The starting design is a 94-residue minibinder that sits with its first helix laid across a largely helical part of the paired amphipathic helix protein Sin3a, from Mucorales. All structures and binding effects here come from computer models and are not experimental findings.

Target sequence: MDITEEHTKVIKQKDALTFLDDVRSEFPDDNNKVYQEFIAIMVDFRTKEIGTKQVLERTMQLFMGHHSLIQNFLQFLPPGHVLQKPKDLHDSTCIEITTPSGDLIIVDSTRGIVE

Starting design: QQQQEEEERERLEREGQRRLGKFFKRLIARVIANMSEEQIEAFFFKQFGIDALPSVDPEEIARRLRSAKTAEELEEILDAILEELEEEYRRRQQ

Predicted structure:
Amino acid sequence: MDITEEHTKVIKQKDALTFLDDVRSEFPDDNNKVYQEFIAIMVDFRTKEIGTKQVLERTMQLFMGHHSLIQNFLQFLPPGHVLQKPKDLHDSTCIEITTPSGDLIIVDSTRGIVE
Amino acid sequence: QQQQEEEERERLEREGQRRLGKFFKRLIARVIANMSEEQIEAFFFKQFGIDALPSVDPEEIARRLRSAKTAEELEEILDAILEELEEEYRRRQQ
């Protein structure tokens, strides 16, 4: 239980410098559209126009279908943000995240954020 | 008991905001390091308004940020740049 915090810190393989390269690598043919939108999300958070929940919602919508990016992004948040794996094919376009406060965030690729 | 759960929720949310802010600071610094001069001016105009940009050399900002070899260095350089801009912004408001 308590011993895993330091071990988790050692296991982290990605830092901030490589994450942006990963975003560009995952979307190589979109003329940097996803990369630019992620920058916009970061700026909106920095200017306090959106909070952490909105960052999660917009980022999950943006990275839909790219589970490695989603899991890597969640590593930079406090423990307790847990990505639920898709159960079957009809749910493969949905992302479900449980937050440490107990909230459930559901993002659907066709409708945006689902409450 | 319910008050205790509410305080814990607020604590977790503040921690989340702090950690996300730190992570985004490092990412933004890397983004700025690769911006053109015009993009840097537009970015800092949005962040600080037009008064902050006339005294700043955008190419030097990018050069300083590009010199960083670690995420820690990048964060330190961006902090220094932001402090310099904040001090100038405060001076102009007097």

The binder's L20, F23, F24 and L27 face a hydrophobic surface that includes the target's F38, M42, F45, V55, F73 and F76. On either side, binder R9 and R30 form salt bridges with target D103 and D21, while F43 reaches in from the binder's second helix. Each trial mutates the best design so far, called the reference, and mutations always name binder residues.

## Trial 1: L20M

Binder L20 nestles among the target's F45, T52, V55, F73 and L77. The L20M variant is predicted to bind worse than the reference. The model cannot place it reliably, which suggests that this pocket prefers leucine's branched shape to a longer, more flexible chain.

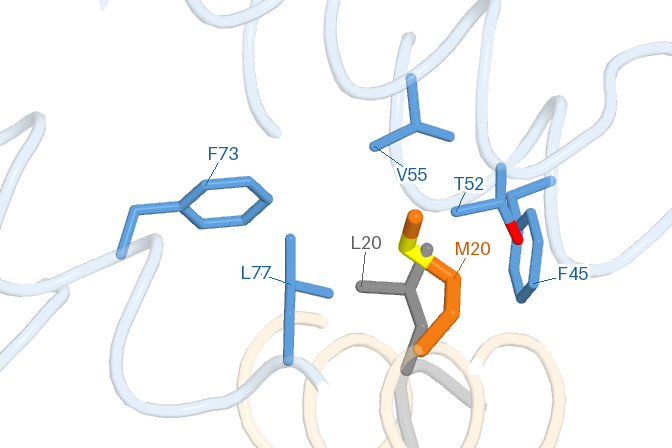
L20M laid onto the reference pose, with the old side chain gray, the new one orange, and target F45, T52, V55, F73 and L77 blue. These views use one predicted model apiece and draw its polar contacts as dashes; the text counts only contacts that most of the models share.

## Trial 2: F43N

Binder F43 rests against target V43. In predicted binding, F43N versus the reference goes to the reference. The variant's position is uncertain, but a small polar amide is probably a poor substitute for a ring covering a hydrophobic residue.

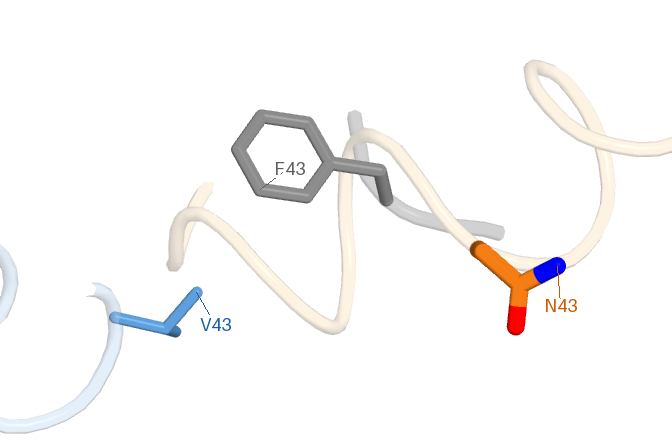
F43N beside target V43.

## Trial 3: E15D, R19E, L20Y and R30L

Binder E15 and R19 touch target P78, and L20 occupies its pocket. Binder R30 contacts target L17 and L20, hydrogen-bonds to the L17 backbone and pairs with D21. As far as predicted binding goes, the set is detrimental. No dependable pose emerges. Crowding by tyrosine or loss of the arginines could be responsible, but the effects cannot be separated.

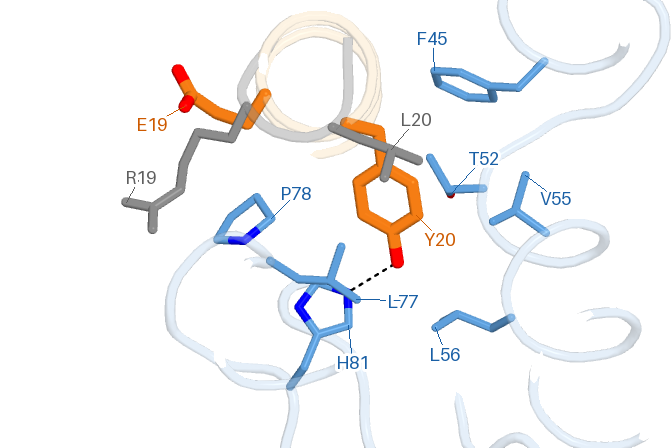
L20Y and R19E with target residues including F45, V55, L77 and P78.

## Trial 4: R26I

Binder R26 lies against target A16. The R26I variant is expected to bind better, and it becomes the reference. I26 makes no lasting target contact, and binder R9 loses its salt bridge with target D103, so the contacts do not explain the gain.

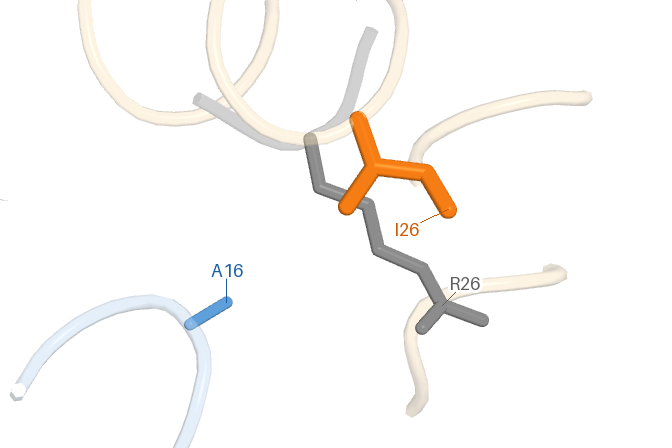
R26I near target A16.

## Trial 5: L12D, E13L, F23W and I28M

Binder L12 touches target P100, and E13 hydrogen-bonds to target S101 near the like-charged D103. Binder F23 meets the target's F73 and F76, and I28 its M42 and V43. Against the reference, this variant falls far behind in predicted binding. It has no reliable placement. Tryptophan may be too large, or aspartate too polar, though neither is tested alone.

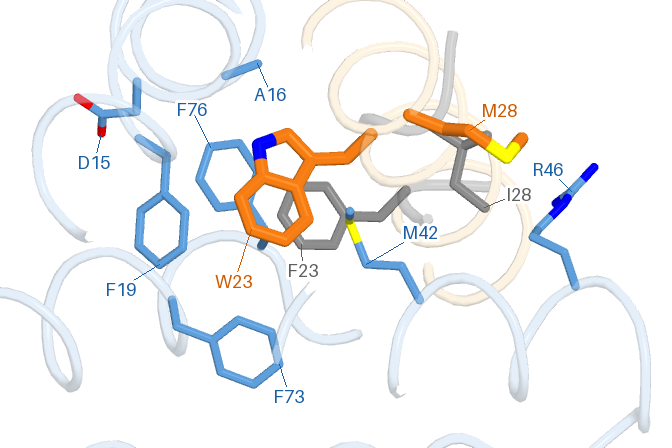
F23W and I28M with target residues including M42, F73 and F76.

## Trial 6: E13W, E15R, L27T and F43M

Binder E13 bonds to target S101, and E15 grazes target P78. Binder L27 sits against the target's L20, F38 and M42, and F43 against its V43. For modelled binding, the combination is very harmful. The pose is unresolved. A small, polar threonine in the hydrophobic center is one plausible cause among several.

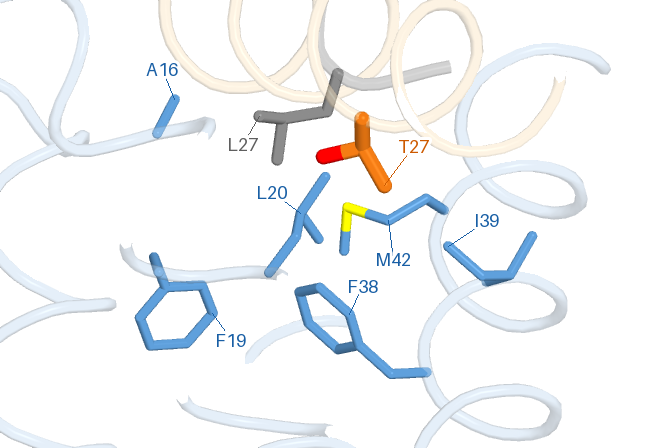
L27T with target residues including L20, F38 and M42.

## Trial 7: L20V, G21L, K69P and L82E

Binder L20 fills its pocket, while G21 and L82 only brush the target's F45 and R46, respectively. K69, in a binder loop, has no regular target partner. This variant is predicted to bind far worse. The model finds no convincing arrangement. Valine may underfill the pocket, though adding bulk at G21 could also interfere.

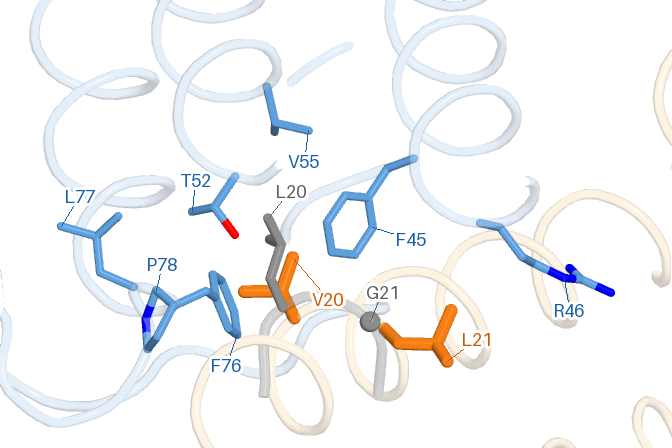
L20V and G21L with target residues including F45, R46, V55 and L77.

## Trial 8: G16A, K22E, V31I and Q47Y

Binder G16 and Q47 lightly touch the target's P78 and T47, respectively. Binder V31 contacts target I39, and K22 has no consistent partner. Between this variant and the reference, predicted binding favors the variant, and all four mutations carry forward.

Binder A16 now rests on target P78, I31 reaches target L20 as well as I39, and Y47 covers the target's I39, A40 and V43. Binder F43 shifts from target V43 to I39, while E22 makes no stable contact. Broader hydrophobic coverage may help, as may alanine's preference for helices, but no single mutation can take the credit.

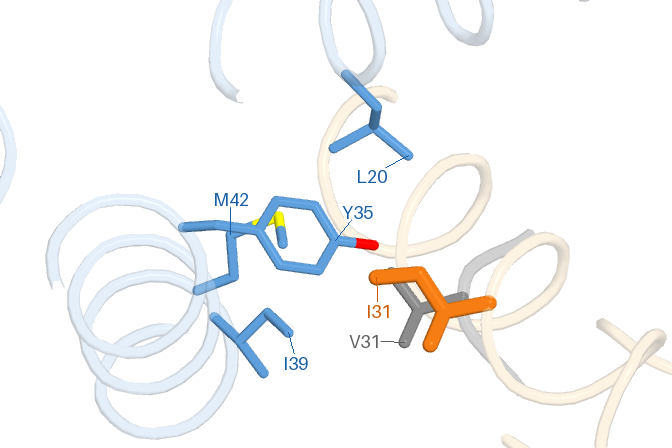
V31I with target L20, Y35, I39 and M42.

## Trial 9: F23L

Binder F23 contacts the target's A16, F73 and F76. Where predicted binding is concerned, F23L is beneficial, and the variant becomes the reference.

Leucine keeps the target's F73 and F76 and trades A16 for M42. Elsewhere, binder E13 gains hydrogen bonds to target T52 and escapes the like charge of D103, while binder F24 loses target F45 and V55. The smaller side chain may let the helix seat more comfortably, consistent with the poor showing of the set containing F23W.

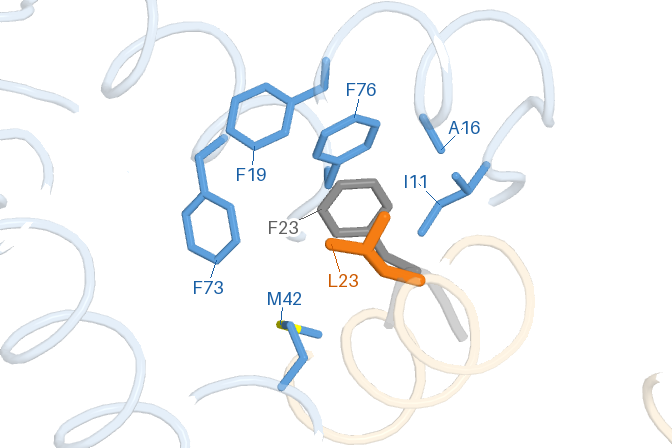
F23L with target residues including A16, M42, F73 and F76.

## Trial 10: Q93R

Q93 lies near the binder's C terminus, with no persistent target contact. The Q93R variant is expected to bind about equally well, so the reference stays. Arginine finds no partner either, as one would expect this far from the interface.

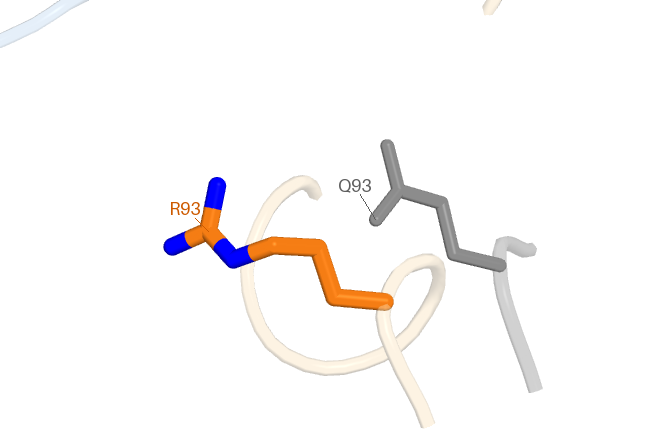
Q93R, with no target residue close enough to show.

## Trial 11: R9Q

In the current reference, binder R9 lies against target S101, hydrogen-bonds to its backbone and again forms a salt bridge with D103. R9Q versus the reference is a tie in predicted binding, and the mutation is not kept. Glutamine only skims target S101. The lost interactions probably contribute little, as is common at an edge where water competes for polar groups.

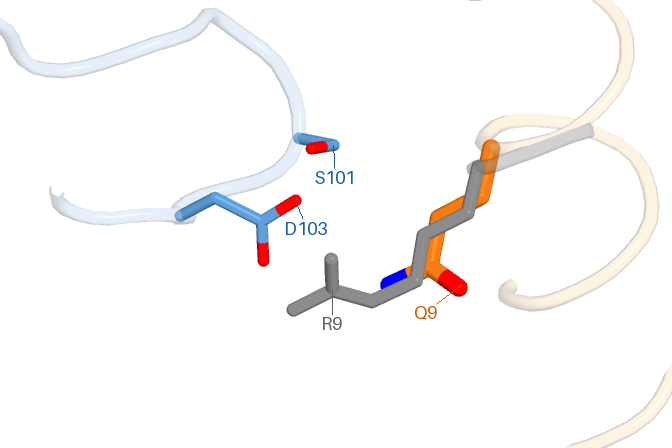
R9Q beside target S101 and D103.

## Trial 12: L20V, E22Y, I28T and L82I

Binder L20 holds its pocket, and E22 now touches target I11 and hydrogen-bonds to its backbone. Binder I28 grazes the target's I39 and V43, and L82 leans on its R46. For predicted binding, these changes are strongly detrimental.

Binder V20 retains target F45 and V55 but loses T52 and L77, while Y22, T28 and I82 have no lasting partners. An underfilled pocket and a missing backbone bond are both reasonable suspects.

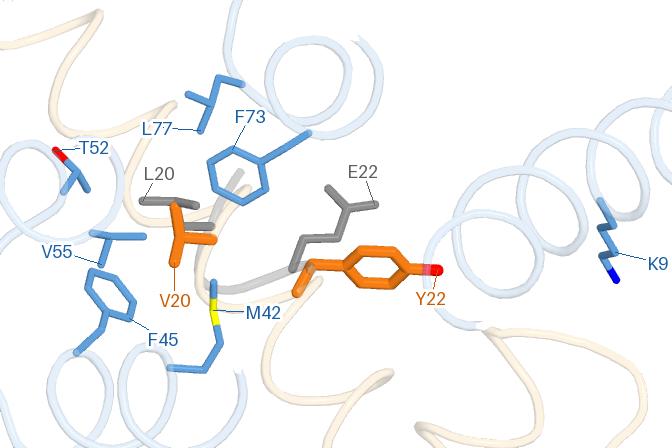
L20V and E22Y with target residues including K9, F45, T52, V55 and L77.

## Trial 13: I28Y

Binder I28 makes only glancing contact with target I39 and V43. The I28Y variant is predicted to bind much worse. Tyrosine does settle against target V43, but binder Y47 loses target I39. The ring may disturb the packing of its neighbors, so even a lightly contacting position can have tight limits on shape.

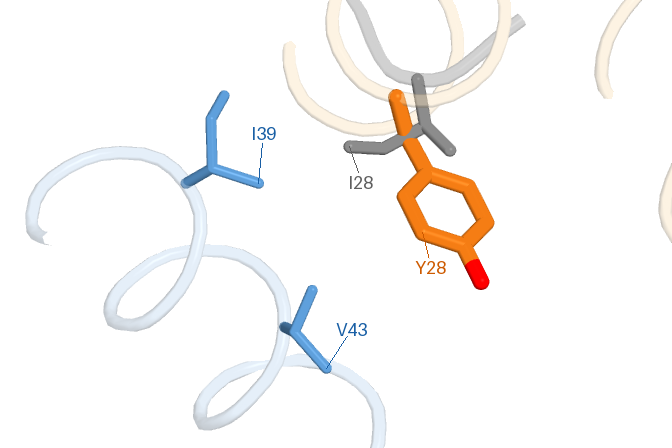
I28Y beside target I39 and V43.

## Trial 14: E22R

Binder E22 lies against target I11 and hydrogen-bonds to its backbone. Comparing E22R with the reference, predicted binding strongly favors the reference.

Arginine has no stable partner, and the pose shifts, costing binder E13 its bond to the target T52 backbone. Glutamate can accept a hydrogen bond from a backbone NH, whereas arginine's side chain cannot. Reversing the charge near target K9 may add to the penalty.

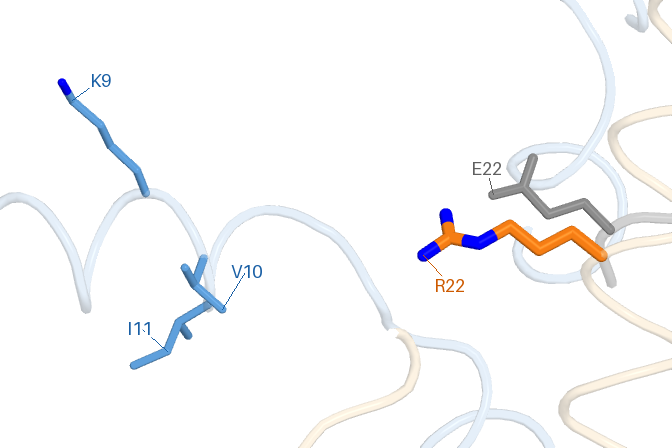
E22R with target K9, V10 and I11.

## Trial 15: E22P

This mutation also replaces the binder glutamate that bonds to target I11. In terms of modelled binding, E22P is highly detrimental. Proline just brushes target A16, and the pose shifts again. Like arginine, it cannot supply glutamate's hydrogen bond, and it probably distorts the binder's main helix too.

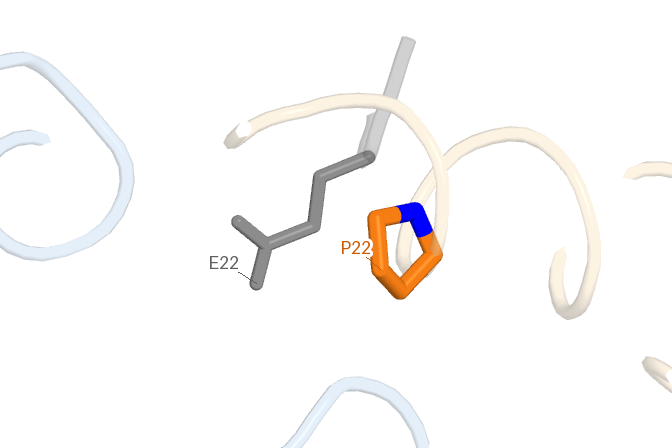
E22P, with the old binder laid onto the new pose and no target residue close enough to show.

## Trial 16: I28K

Binder I28 sits at the fringe of target I39 and V43. The I28K variant is expected to bind far worse. It cannot be positioned with confidence, and a charge is probably unwelcome beside this hydrophobic patch. Together with the tyrosine result and the sets containing methionine or threonine, this suggests a need for compact, nonpolar bulk.

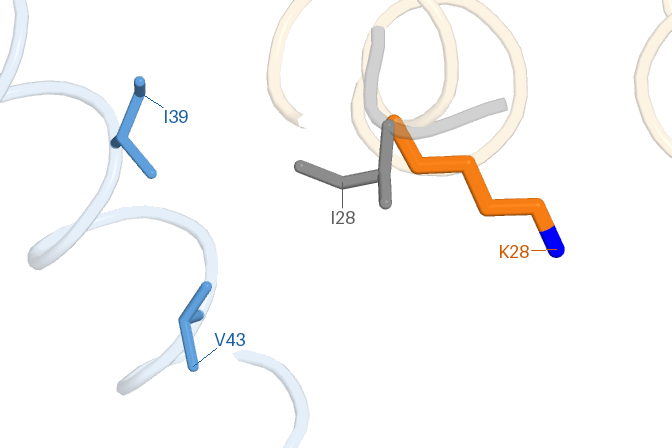
I28K beside target I39 and V43.

## Trial 17: E13A, I26L, Y47H and F48Y

Binder E13 bonds to target T52, and I26 now touches target I11 and Q13. Binder Y47 covers the target's I39, A40 and V43, and F48 its V43 and T47. Set against the variant, the reference has a large advantage in predicted binding. The variant's pose is unclear. Lost hydrogen bonds or more polar rings could matter, but the cause is not isolated.

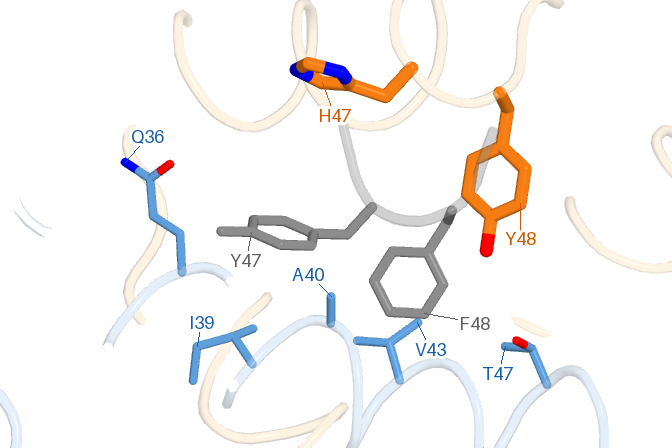
Y47H and F48Y laid onto the reference pose, with target residues including I39, A40, V43 and T47.

## Trial 18: E15K

Binder E15 rests on target P78. As far as predicted binding goes, E15K is neutral, and the reference is unchanged. Lysine keeps the same contact, suggesting that it depends on the side chain's carbon stem more than on its charge.

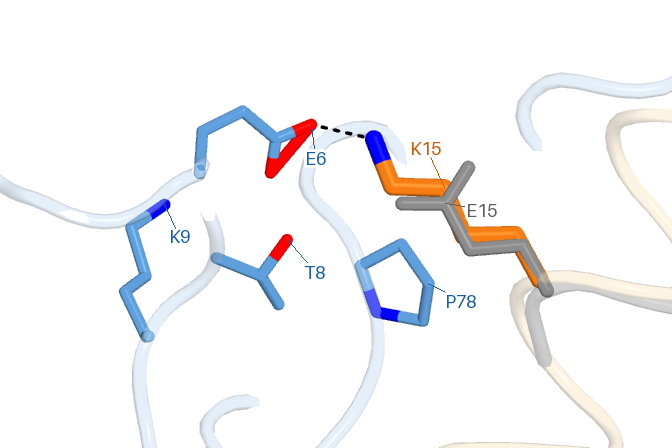
E15K with target E6, T8, K9 and P78.

## Trial 19: Q17E, F24L, Y47E and E72K

Binder Q17 touches target F45, and F24 contacts the target's M42, V43 and R46. Binder Y47 covers the patch around target I39, while E72 has no regular partner. This variant is predicted to bind far worse. No trustworthy pose is found. Shrinking F24 and putting a charge at position 47 could each weaken hydrophobic packing, though their shares are unknown.

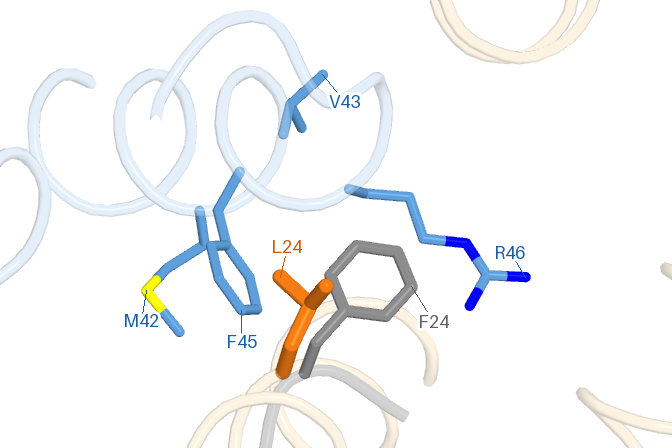
F24L with target M42, V43, F45 and R46.

## What the target wants

The best design overall comes from trial 9 and carries G16A, K22E, F23L, R26I, V31I and Q47Y. Its modelled interface is confident, and it is predicted to bind far better than the starting design.

Final design: QQQQEEEERERLEREAQRRLGELFKILIARIIANMSEEQIEAFFFKYFGIDALPSVDPEEIARRLRSAKTAEELEEILDAILEELEEEYRRRQQ

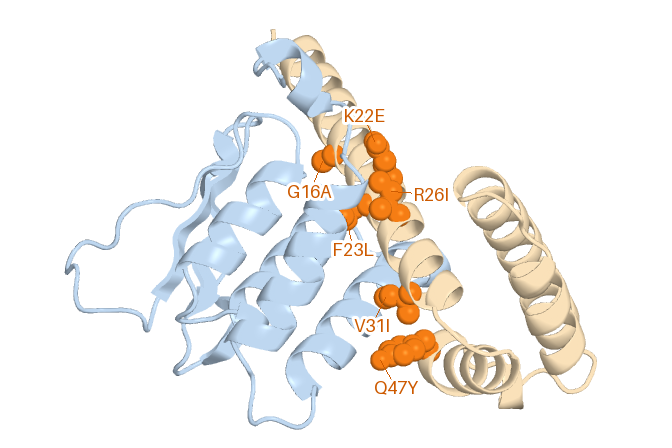
The final complex, with the target pale blue, the binder pale orange and side chains that differ from the start shown as orange spheres.

The predictions favor a helix with a closely fitted hydrophobic face. Binder position 20 does best with leucine in the pocket formed by target F45, T52, V55 and L77, and position 23 prefers leucine to phenylalanine against target M42, F73 and F76. Binder F24, L27 and I31 continue this face, and the aromatic F43, Y47 and F48 cover the target's I39 and V43. Of these last six positions, only 43 is tested alone. Isoleucine is favored over arginine at 26, and over tyrosine or lysine at 28.

Among polar contacts, the predictions most clearly favor glutamate at binder position 22, bonded to the target I11 backbone. Binder E13 and R19 also make backbone hydrogen bonds, though their individual value is untested. Positions 9, 15 and 93 tolerate the changes in charge tried singly. The modelled results argue against reshaping L20, putting bulk or charge at 28, placing a small polar residue at 43, and replacing E22 with arginine or proline.